Designing a minibinder against a Planktothrix pentapeptide repeat protein

The target is a pentapeptide repeat-containing protein from Planktothrix sp., and the sequence used may be one domain of it. The site is its N-terminal stretch of loops, where hydrophobic side chains are interspersed with polar and charged ones. A binder here has to cover nonpolar surface while finding partners for any backbone groups and charges that it takes away from water. The binder is a 67-residue miniprotein.

Target sequence: MLTLIRTNLVEAKLEGADLLGANLQKANLRGANLKGADLSSANLIEADLSGADLRDTKFHSTTLRKANLKGADLSWSDLYQAFLEEAQFNNANLLNANLNNAKLEGTNFCGAIMPDGQKGKC

Starting binder: DITFDSDKGIRLDFDGATSLKEVKKDLKKAGVPDEDIKVLLKIVKFNKDRKITIYIDPDGEIKITLQ

Here is the predicted structure of the unmutated complex.
């Protein structure tokens, strides 16, 4: 298992990266390009993904508890069974994302574009 | 480049002049498993316009800094 706890990957070019099961707890991924990456089963607890390009990213069963996703582009991402408790999606783009069976207790969608295109409730 | 600090782990410093072959060699020497090297090489390859520091602590945890 790749362990990158608290790593600094600000604006990193990670398109298509295979990060399956990686431990990215508290990693700084602000503005990173993760388009098409596989983050399935990864640990992103308290990670900063604000402003990241997460289009087409796989998050199947990924742990994103308390992660910062403000302003991120998650359009077409797969968050099936993801753990999103207390994650912050303020102003994020979730258009066509898959949120089926995700855990959403305390998740903040204020201003987000939701999977159906409606605005997230504040 | 490899810098050893027995109490604080291994520091590897790379830039655009460092070949990927040399990066792979240094990561192997530092004891990084092959499956992790594959991912780290991709990060280095696509971010060579920046200075890259990889720190491996005594517990085997890896921290990357793109400067």

Every structure here is a model, and every effect on binding is predicted from those models rather than measured.

At the start, the binder's helix 2 lies against target L2 and the stretch from K13 to A17. The following loop reaches target V10 and K13, and strand 3 runs alongside the target from T3 to A12. Each variant is made from the best design so far, called the working design, and compared with it. Mutated positions are always the binder's.

Variant 1. Changing K to N at position 63, in strand 3, makes predicted affinity fall. K63 only grazes target I5, R6 and T7, yet with asparagine the complex can no longer be modelled with confidence. Asparagine is less inclined to form a β-strand, so it may unsettle neighbours I62 and I64, which hydrogen-bond to the target's backbone. The mutation is dropped.

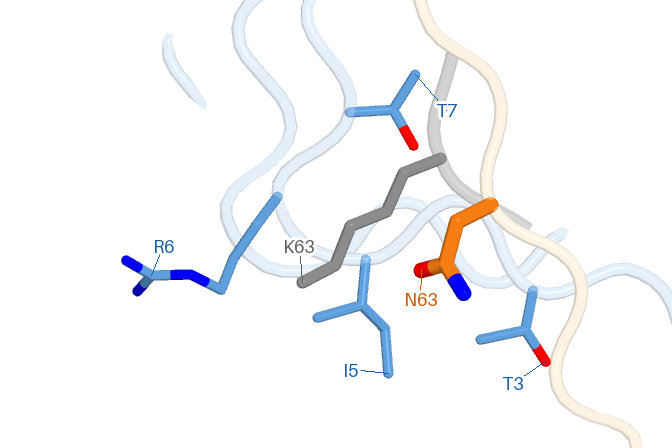
K to N at position 63 near target T3, I5, R6 and T7, with the old side chain in gray, the new one in orange and target residues in blue. These views use one predicted model apiece and draw its polar contacts as dashes; some don't hold up in repeat predictions, and the text doesn't count them.

Variant 2. With K to V at position 63, predicted affinity is essentially unchanged. Valine brushes the same target residues as lysine, and binder I62 gains a backbone hydrogen bond to target T7 without evident benefit. Valine suits strands well, so the result fits the idea that backbone shape matters more here than charge. K63 stays.

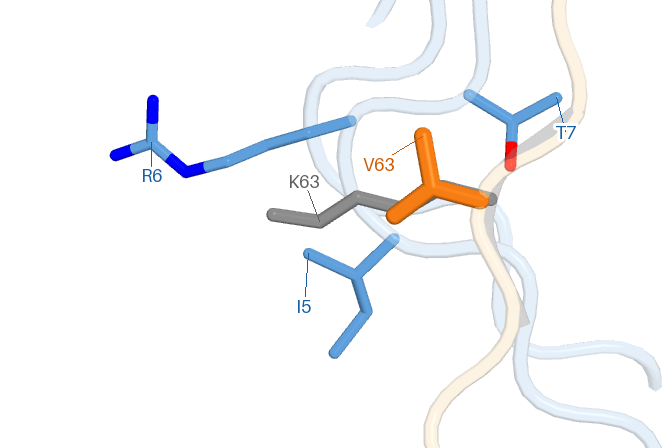
K to V at position 63, shown with target I5, R6 and T7.

Variant 3. E to I at position 35, in helix 2, leaves predicted affinity about level. The glutamate has only a glancing contact with target M1, and isoleucine makes no lasting contact. Added hydrophobicity presumably offers little when it has nothing to rest against. The working design keeps E35.

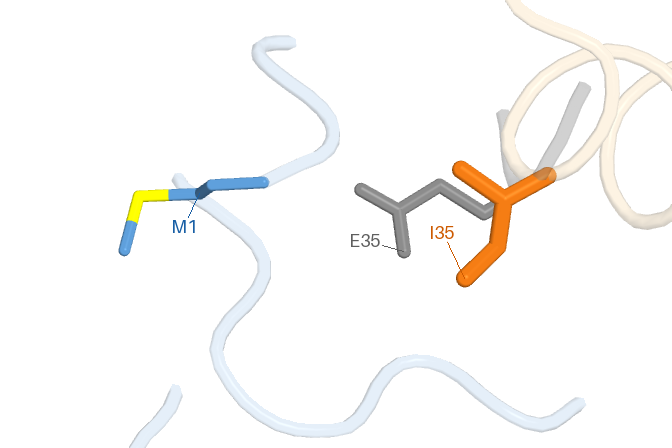
E to I at position 35, beside target M1.

Variant 4. Two strand 3 mutations come together, I to L at position 64 and L to M at position 66, and predicted affinity falls. In the working design, I64 packs against target L4 and L9 and makes backbone hydrogen bonds to T7 and N8. L66 also pairs with the N8 backbone and rests on L9 and A12. The variant has no reliable placement on the target. Both replacements are hydrophobic, which suggests that shape matters too, but their effects cannot be separated. Neither is kept.

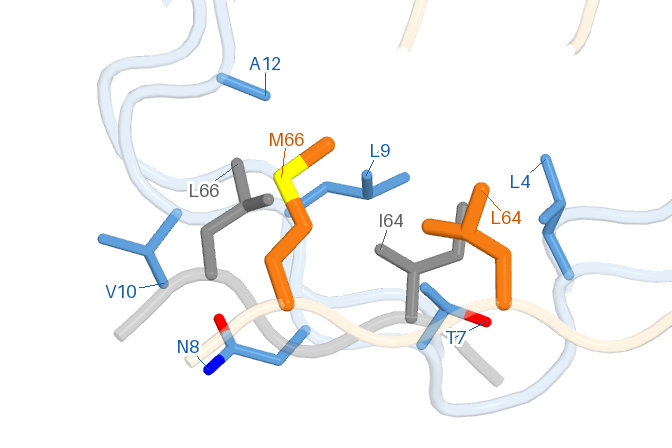
I to L at position 64 and L to M at position 66, with target L4, T7, N8, L9, V10 and A12.

Variant 5. Predicted affinity falls with D to G at position 49, in the loop after helix 2. The aspartate forms a salt bridge with target K13, which glycine cannot do, and the binding mode becomes uncertain. The missing charge is a likely cause, although glycine may also loosen the loop that holds binder R50 against the backbone of target V10. D49 is retained.

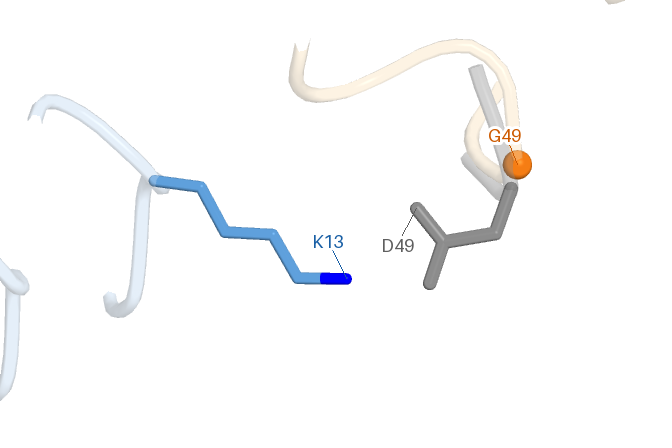
D to G at position 49, shown with target K13.

Variant 6. E to L at position 61, in strand 3, has no appreciable effect on predicted affinity. Glutamate lies against target T3, and leucine keeps that contact while also reaching I5. The extra nonpolar contact may be too exposed to add much, and the acid seems dispensable. The working design is unchanged.

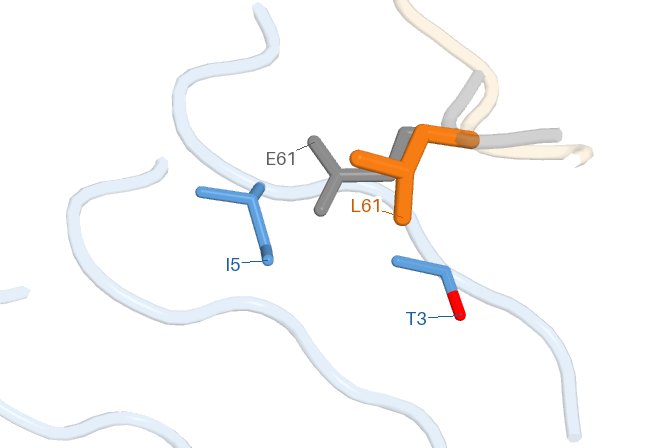
E to L at position 61, next to target T3 and I5.

Variant 7. On changing D to H at position 36, in helix 2, predicted affinity rises. Aspartate packs only against target L2, whereas histidine lies against both M1 and L2 and hydrogen-bonds to the M1 backbone. Its ring offers a flat face to hydrophobic side chains and nitrogens to polar groups, a combination that plausibly suits the end of the target chain better than a small acid does. H36 enters the working design.

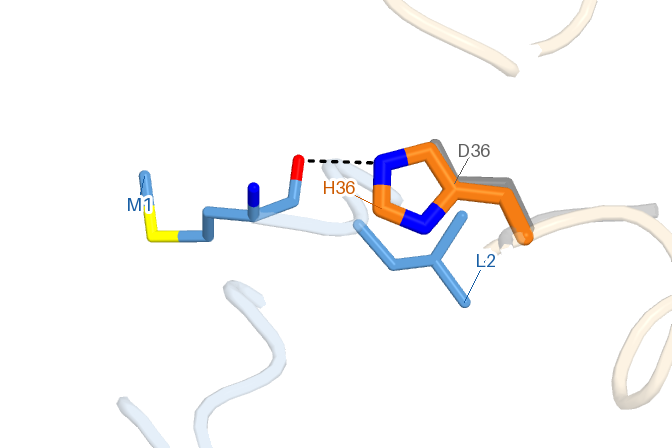
D to H at position 36, with target M1 and L2.

Variant 8. I to K at position 64 brings a large fall in predicted affinity. Isoleucine sits against target L4 and L9, in the middle of the paired strand, and with lysine no trustworthy complex emerges. Lysine would put a flexible, charged side chain against those leucines, and the cost of stripping water from that charge probably accounts for much of the loss. I64 stays.

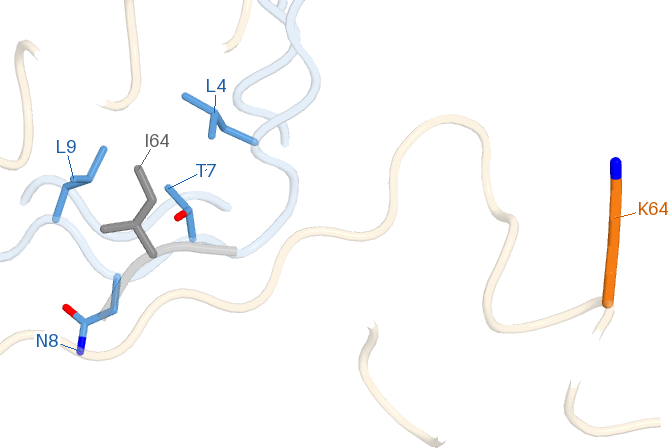
I to K at position 64, with the variant laid onto the earlier design's pose, near target L4, T7, N8 and L9.

Variant 9. This variant combines T to P at position 3, in a binder loop, with V to T at position 39, in helix 2. Predicted affinity rises. Binder position 3 has no persistent target contact before or after. T39 preserves valine's packing against target L2 and adds a hydrogen bond to the backbone of D18. Threonine is nearly valine's shape but carries a hydroxyl, so it can serve a spot that is partly nonpolar and partly polar. That is the visible explanation, but proline could contribute through the binder's fold, and neither mutation is tested alone. Both are carried forward.

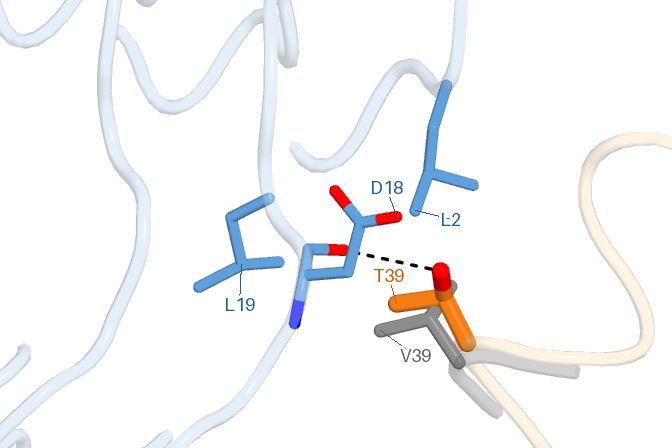
V to T at position 39, shown with target L2, D18 and L19.

Variant 10. Predicted affinity falls sharply with L to F at position 66. Leucine fits against target L9 and A12, while the phenylalanine variant cannot be placed with any assurance. The rigid ring may be too bulky for that space. This would agree with the shape preference suggested by variant 4, where position 66 is not changed alone. The mutation is discarded.

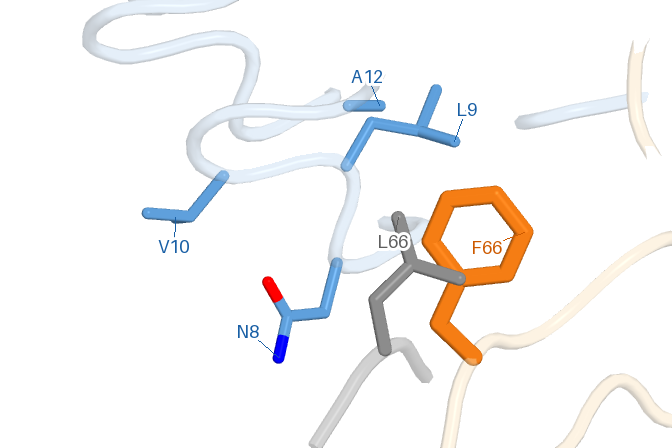
L to F at position 66, among target N8, L9, V10 and A12.

Variant 11. F to D at position 46, in helix 2, makes predicted affinity rise. Phenylalanine just skims target K13, and aspartate is only lightly in touch with K13 and E15. Nearby, binder K42 trades its hydrogen bond to the backbone of target G16 for packing against that residue. These small shifts do not clearly explain the gain. An acid may suit this charged neighbourhood better than an aromatic ring, although no new salt bridge appears. D46 joins the working design.

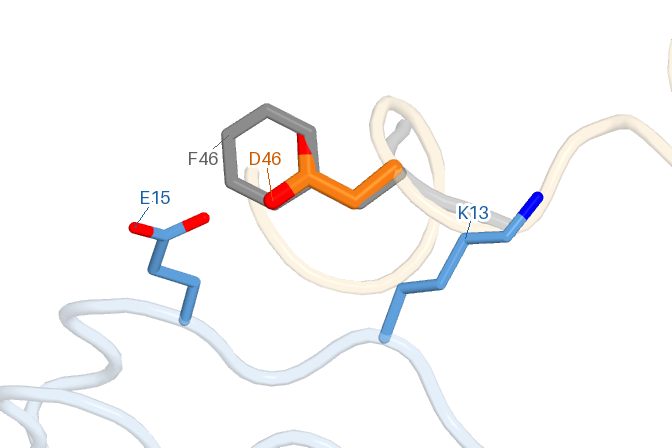
F to D at position 46, near target K13 and E15.

Variant 12. Pairing D to P at position 46 with E to T at position 61 gives a steep fall in predicted affinity. Locally, contact becomes closer: P46 packs against target K13, and T61 against target T3, which E61 only grazes in the current model. Along helix 2, however, T39 loses its hydrogen bond to the target's D18 backbone, and K42 loses both its bond to the E15 backbone and its packing on G16. Proline lacks the amide hydrogen that a helix uses, so distortion of helix 2 is a reasonable suspicion, though this pair cannot establish it. Neither mutation is kept.

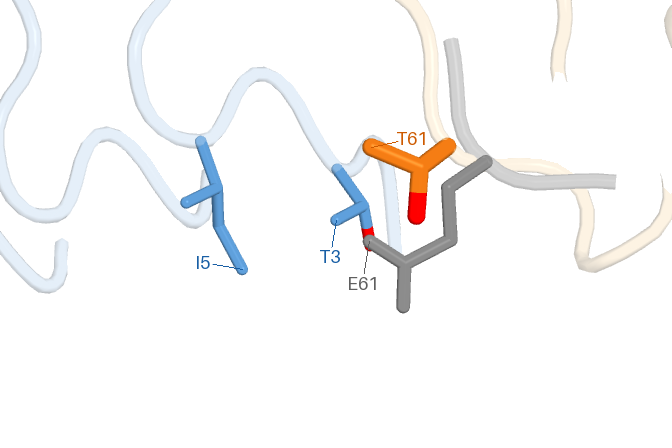
E to T at position 61, with the old binder laid onto the new pose, beside target T3 and I5.

Variant 13. With K to R at position 63 and I to R at position 64, predicted affinity falls a long way. Beforehand, K63 lightly touches target T3, I5 and T7, and I64 packs against L4. Afterwards, the modelling finds no dependable arrangement. Arginine at 64 may repeat the problem inferred for lysine, placing a charge against a hydrophobic patch, but a share for R63 cannot be excluded. The working design stands.

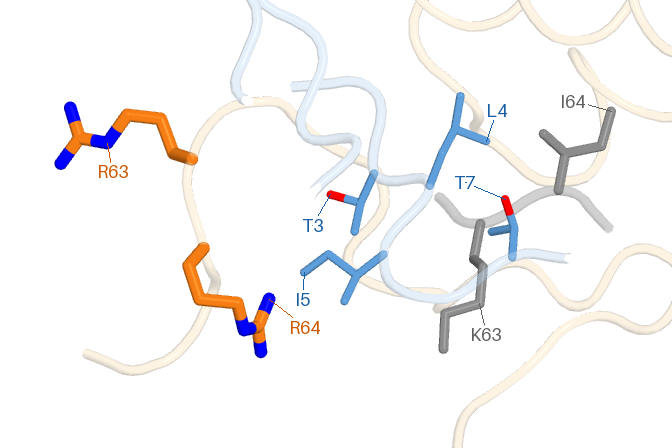
K to R at position 63 and I to R at position 64, with the variant laid onto the earlier design's pose, near target T3, L4, I5 and T7.

Variant 14. T to D at position 65, in strand 3, produces a rise in predicted affinity. Threonine makes only faint contact with target T7 and N8, whereas aspartate hydrogen-bonds to N8. Elsewhere, binder K42 stops packing against target G16. Side chains alternate sides along a strand, so position 65 points away from the hydrophobic face formed by I64 and L66. That probably lets a carboxylate reach a polar partner without being buried. D65 is adopted.

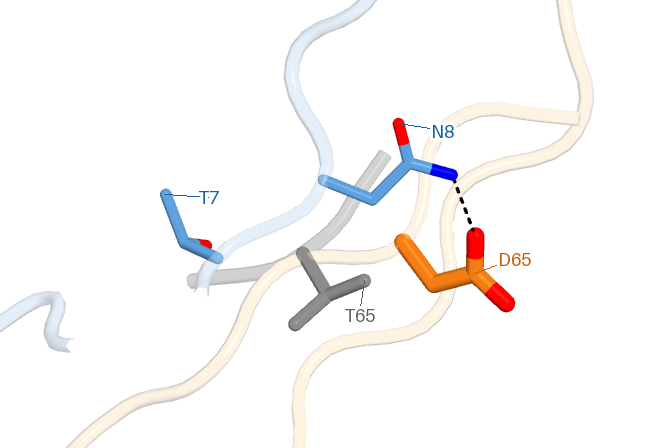
T to D at position 65, with target T7 and N8.

Variant 15. Predicted affinity holds steady with K to S at position 25, in helix 1. Neither lysine nor serine keeps any contact with the target, so the change in size and charge presumably goes unfelt at the interface. K25 remains.

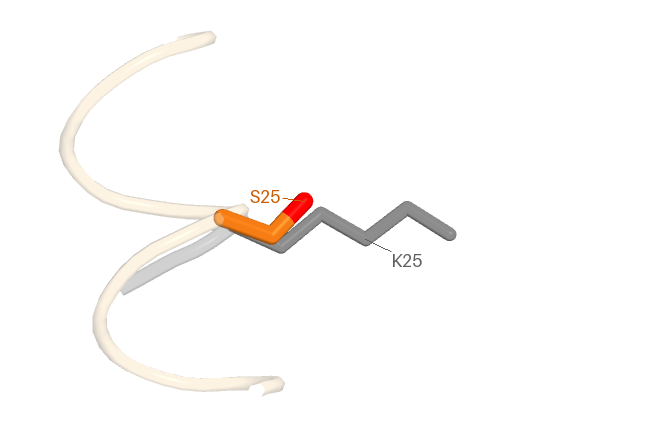
K to S at position 25, with no target residue close enough to be drawn.

Variant 16. After I to D at position 64, predicted affinity falls steeply. Aspartate keeps neither isoleucine's packing on target L4 and L9 nor its backbone bonds to T7 and N8, and the binder shifts on the target. Binder E61 and I62 lose their hold on target T3, and K42 loses its bond to the E15 backbone. New packing of binder L40 on target L2 and of binder N47 on target A12 does not compensate. Taken with variant 8, this suggests that the leucine patch tolerates neither sign of charge. I64 is retained.

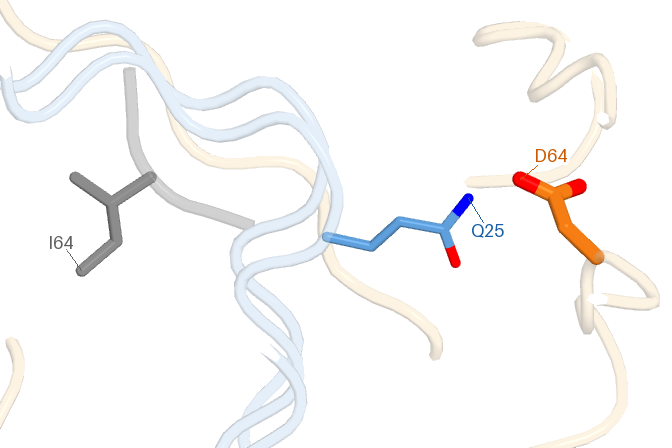
I to D at position 64, with the old binder laid onto the new pose and target Q25 drawn.

Variant 17. E to T at position 61, this time alone, leaves predicted affinity much the same. Both side chains rest against target T3, so this position again appears permissive. The result points to proline as the main cause of the fall in variant 12, with the caveat that the working design has since acquired D65. E61 stays.

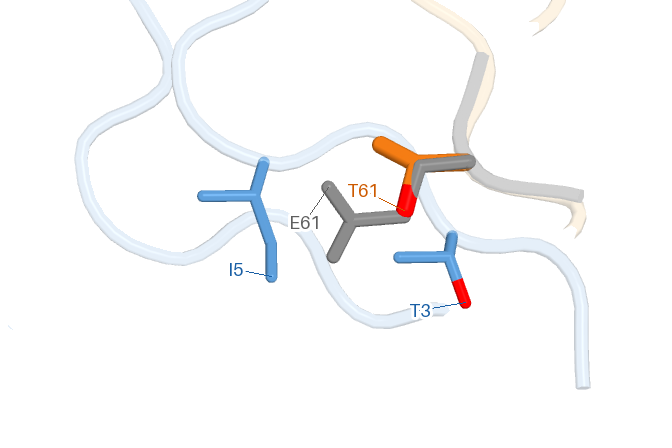
E to T at position 61, shown with target T3 and I5.

The best design overall is variant 14. It carries T to P at position 3, D to H at position 36, V to T at position 39, F to D at position 46 and T to D at position 65. Its predicted affinity is far above that of the starting binder, and its interface is modelled with confidence.

Final binder: DIPFDSDKGIRLDFDGATSLKEVKKDLKKAGVPDEHIKTLLKIVKDNKDRKITIYIDPDGEIKIDLQ

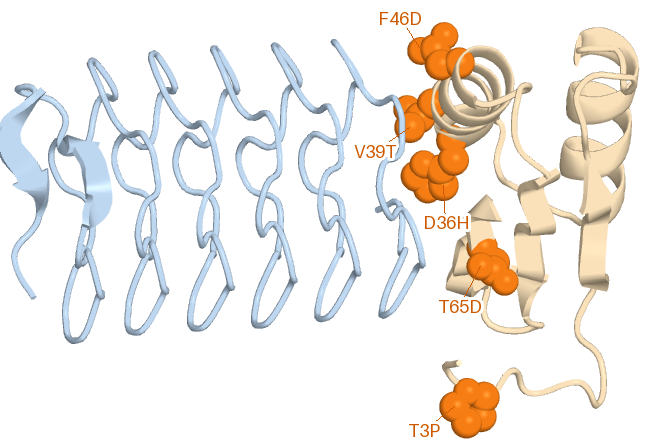
The whole final complex, with the target in pale blue, the binder in pale orange and the side chains that differ from the start as orange spheres.

For this target, the predictions favor a binder strand that pairs with the target backbone at T3, T7 and N8 and presents branched aliphatic side chains. I62 covers target L4, I64 covers L4 and L9, and L66 rests on A12. Position 62 is never varied, but every variant that replaces I64 or L66 has lower predicted affinity. On the strand's other face, aspartate at 65 is favored as a partner for target N8. Position 63 accepts lysine or valine, and position 61 accepts glutamate, leucine or threonine.

Along helix 2 and its loop, the predictions favor polar side chains matched to nearby target groups: histidine at 36 for M1 and L2, aspartate at 49 for K13, and aspartate over phenylalanine at 46. Threonine at 39 serves target L2 and the D18 backbone, though its benefit is seen only together with proline at binder position 3. Binder K42, N47 and R50 also hydrogen-bond to the target backbone, and I43 packs against target L14, but their alternatives are untested.

The changes to avoid, by these predictions, are a charge at 64, phenylalanine at 66, asparagine at 63, glycine at 49 and probably proline at 46. Added hydrophobicity at 35 or 61 brings no predicted gain.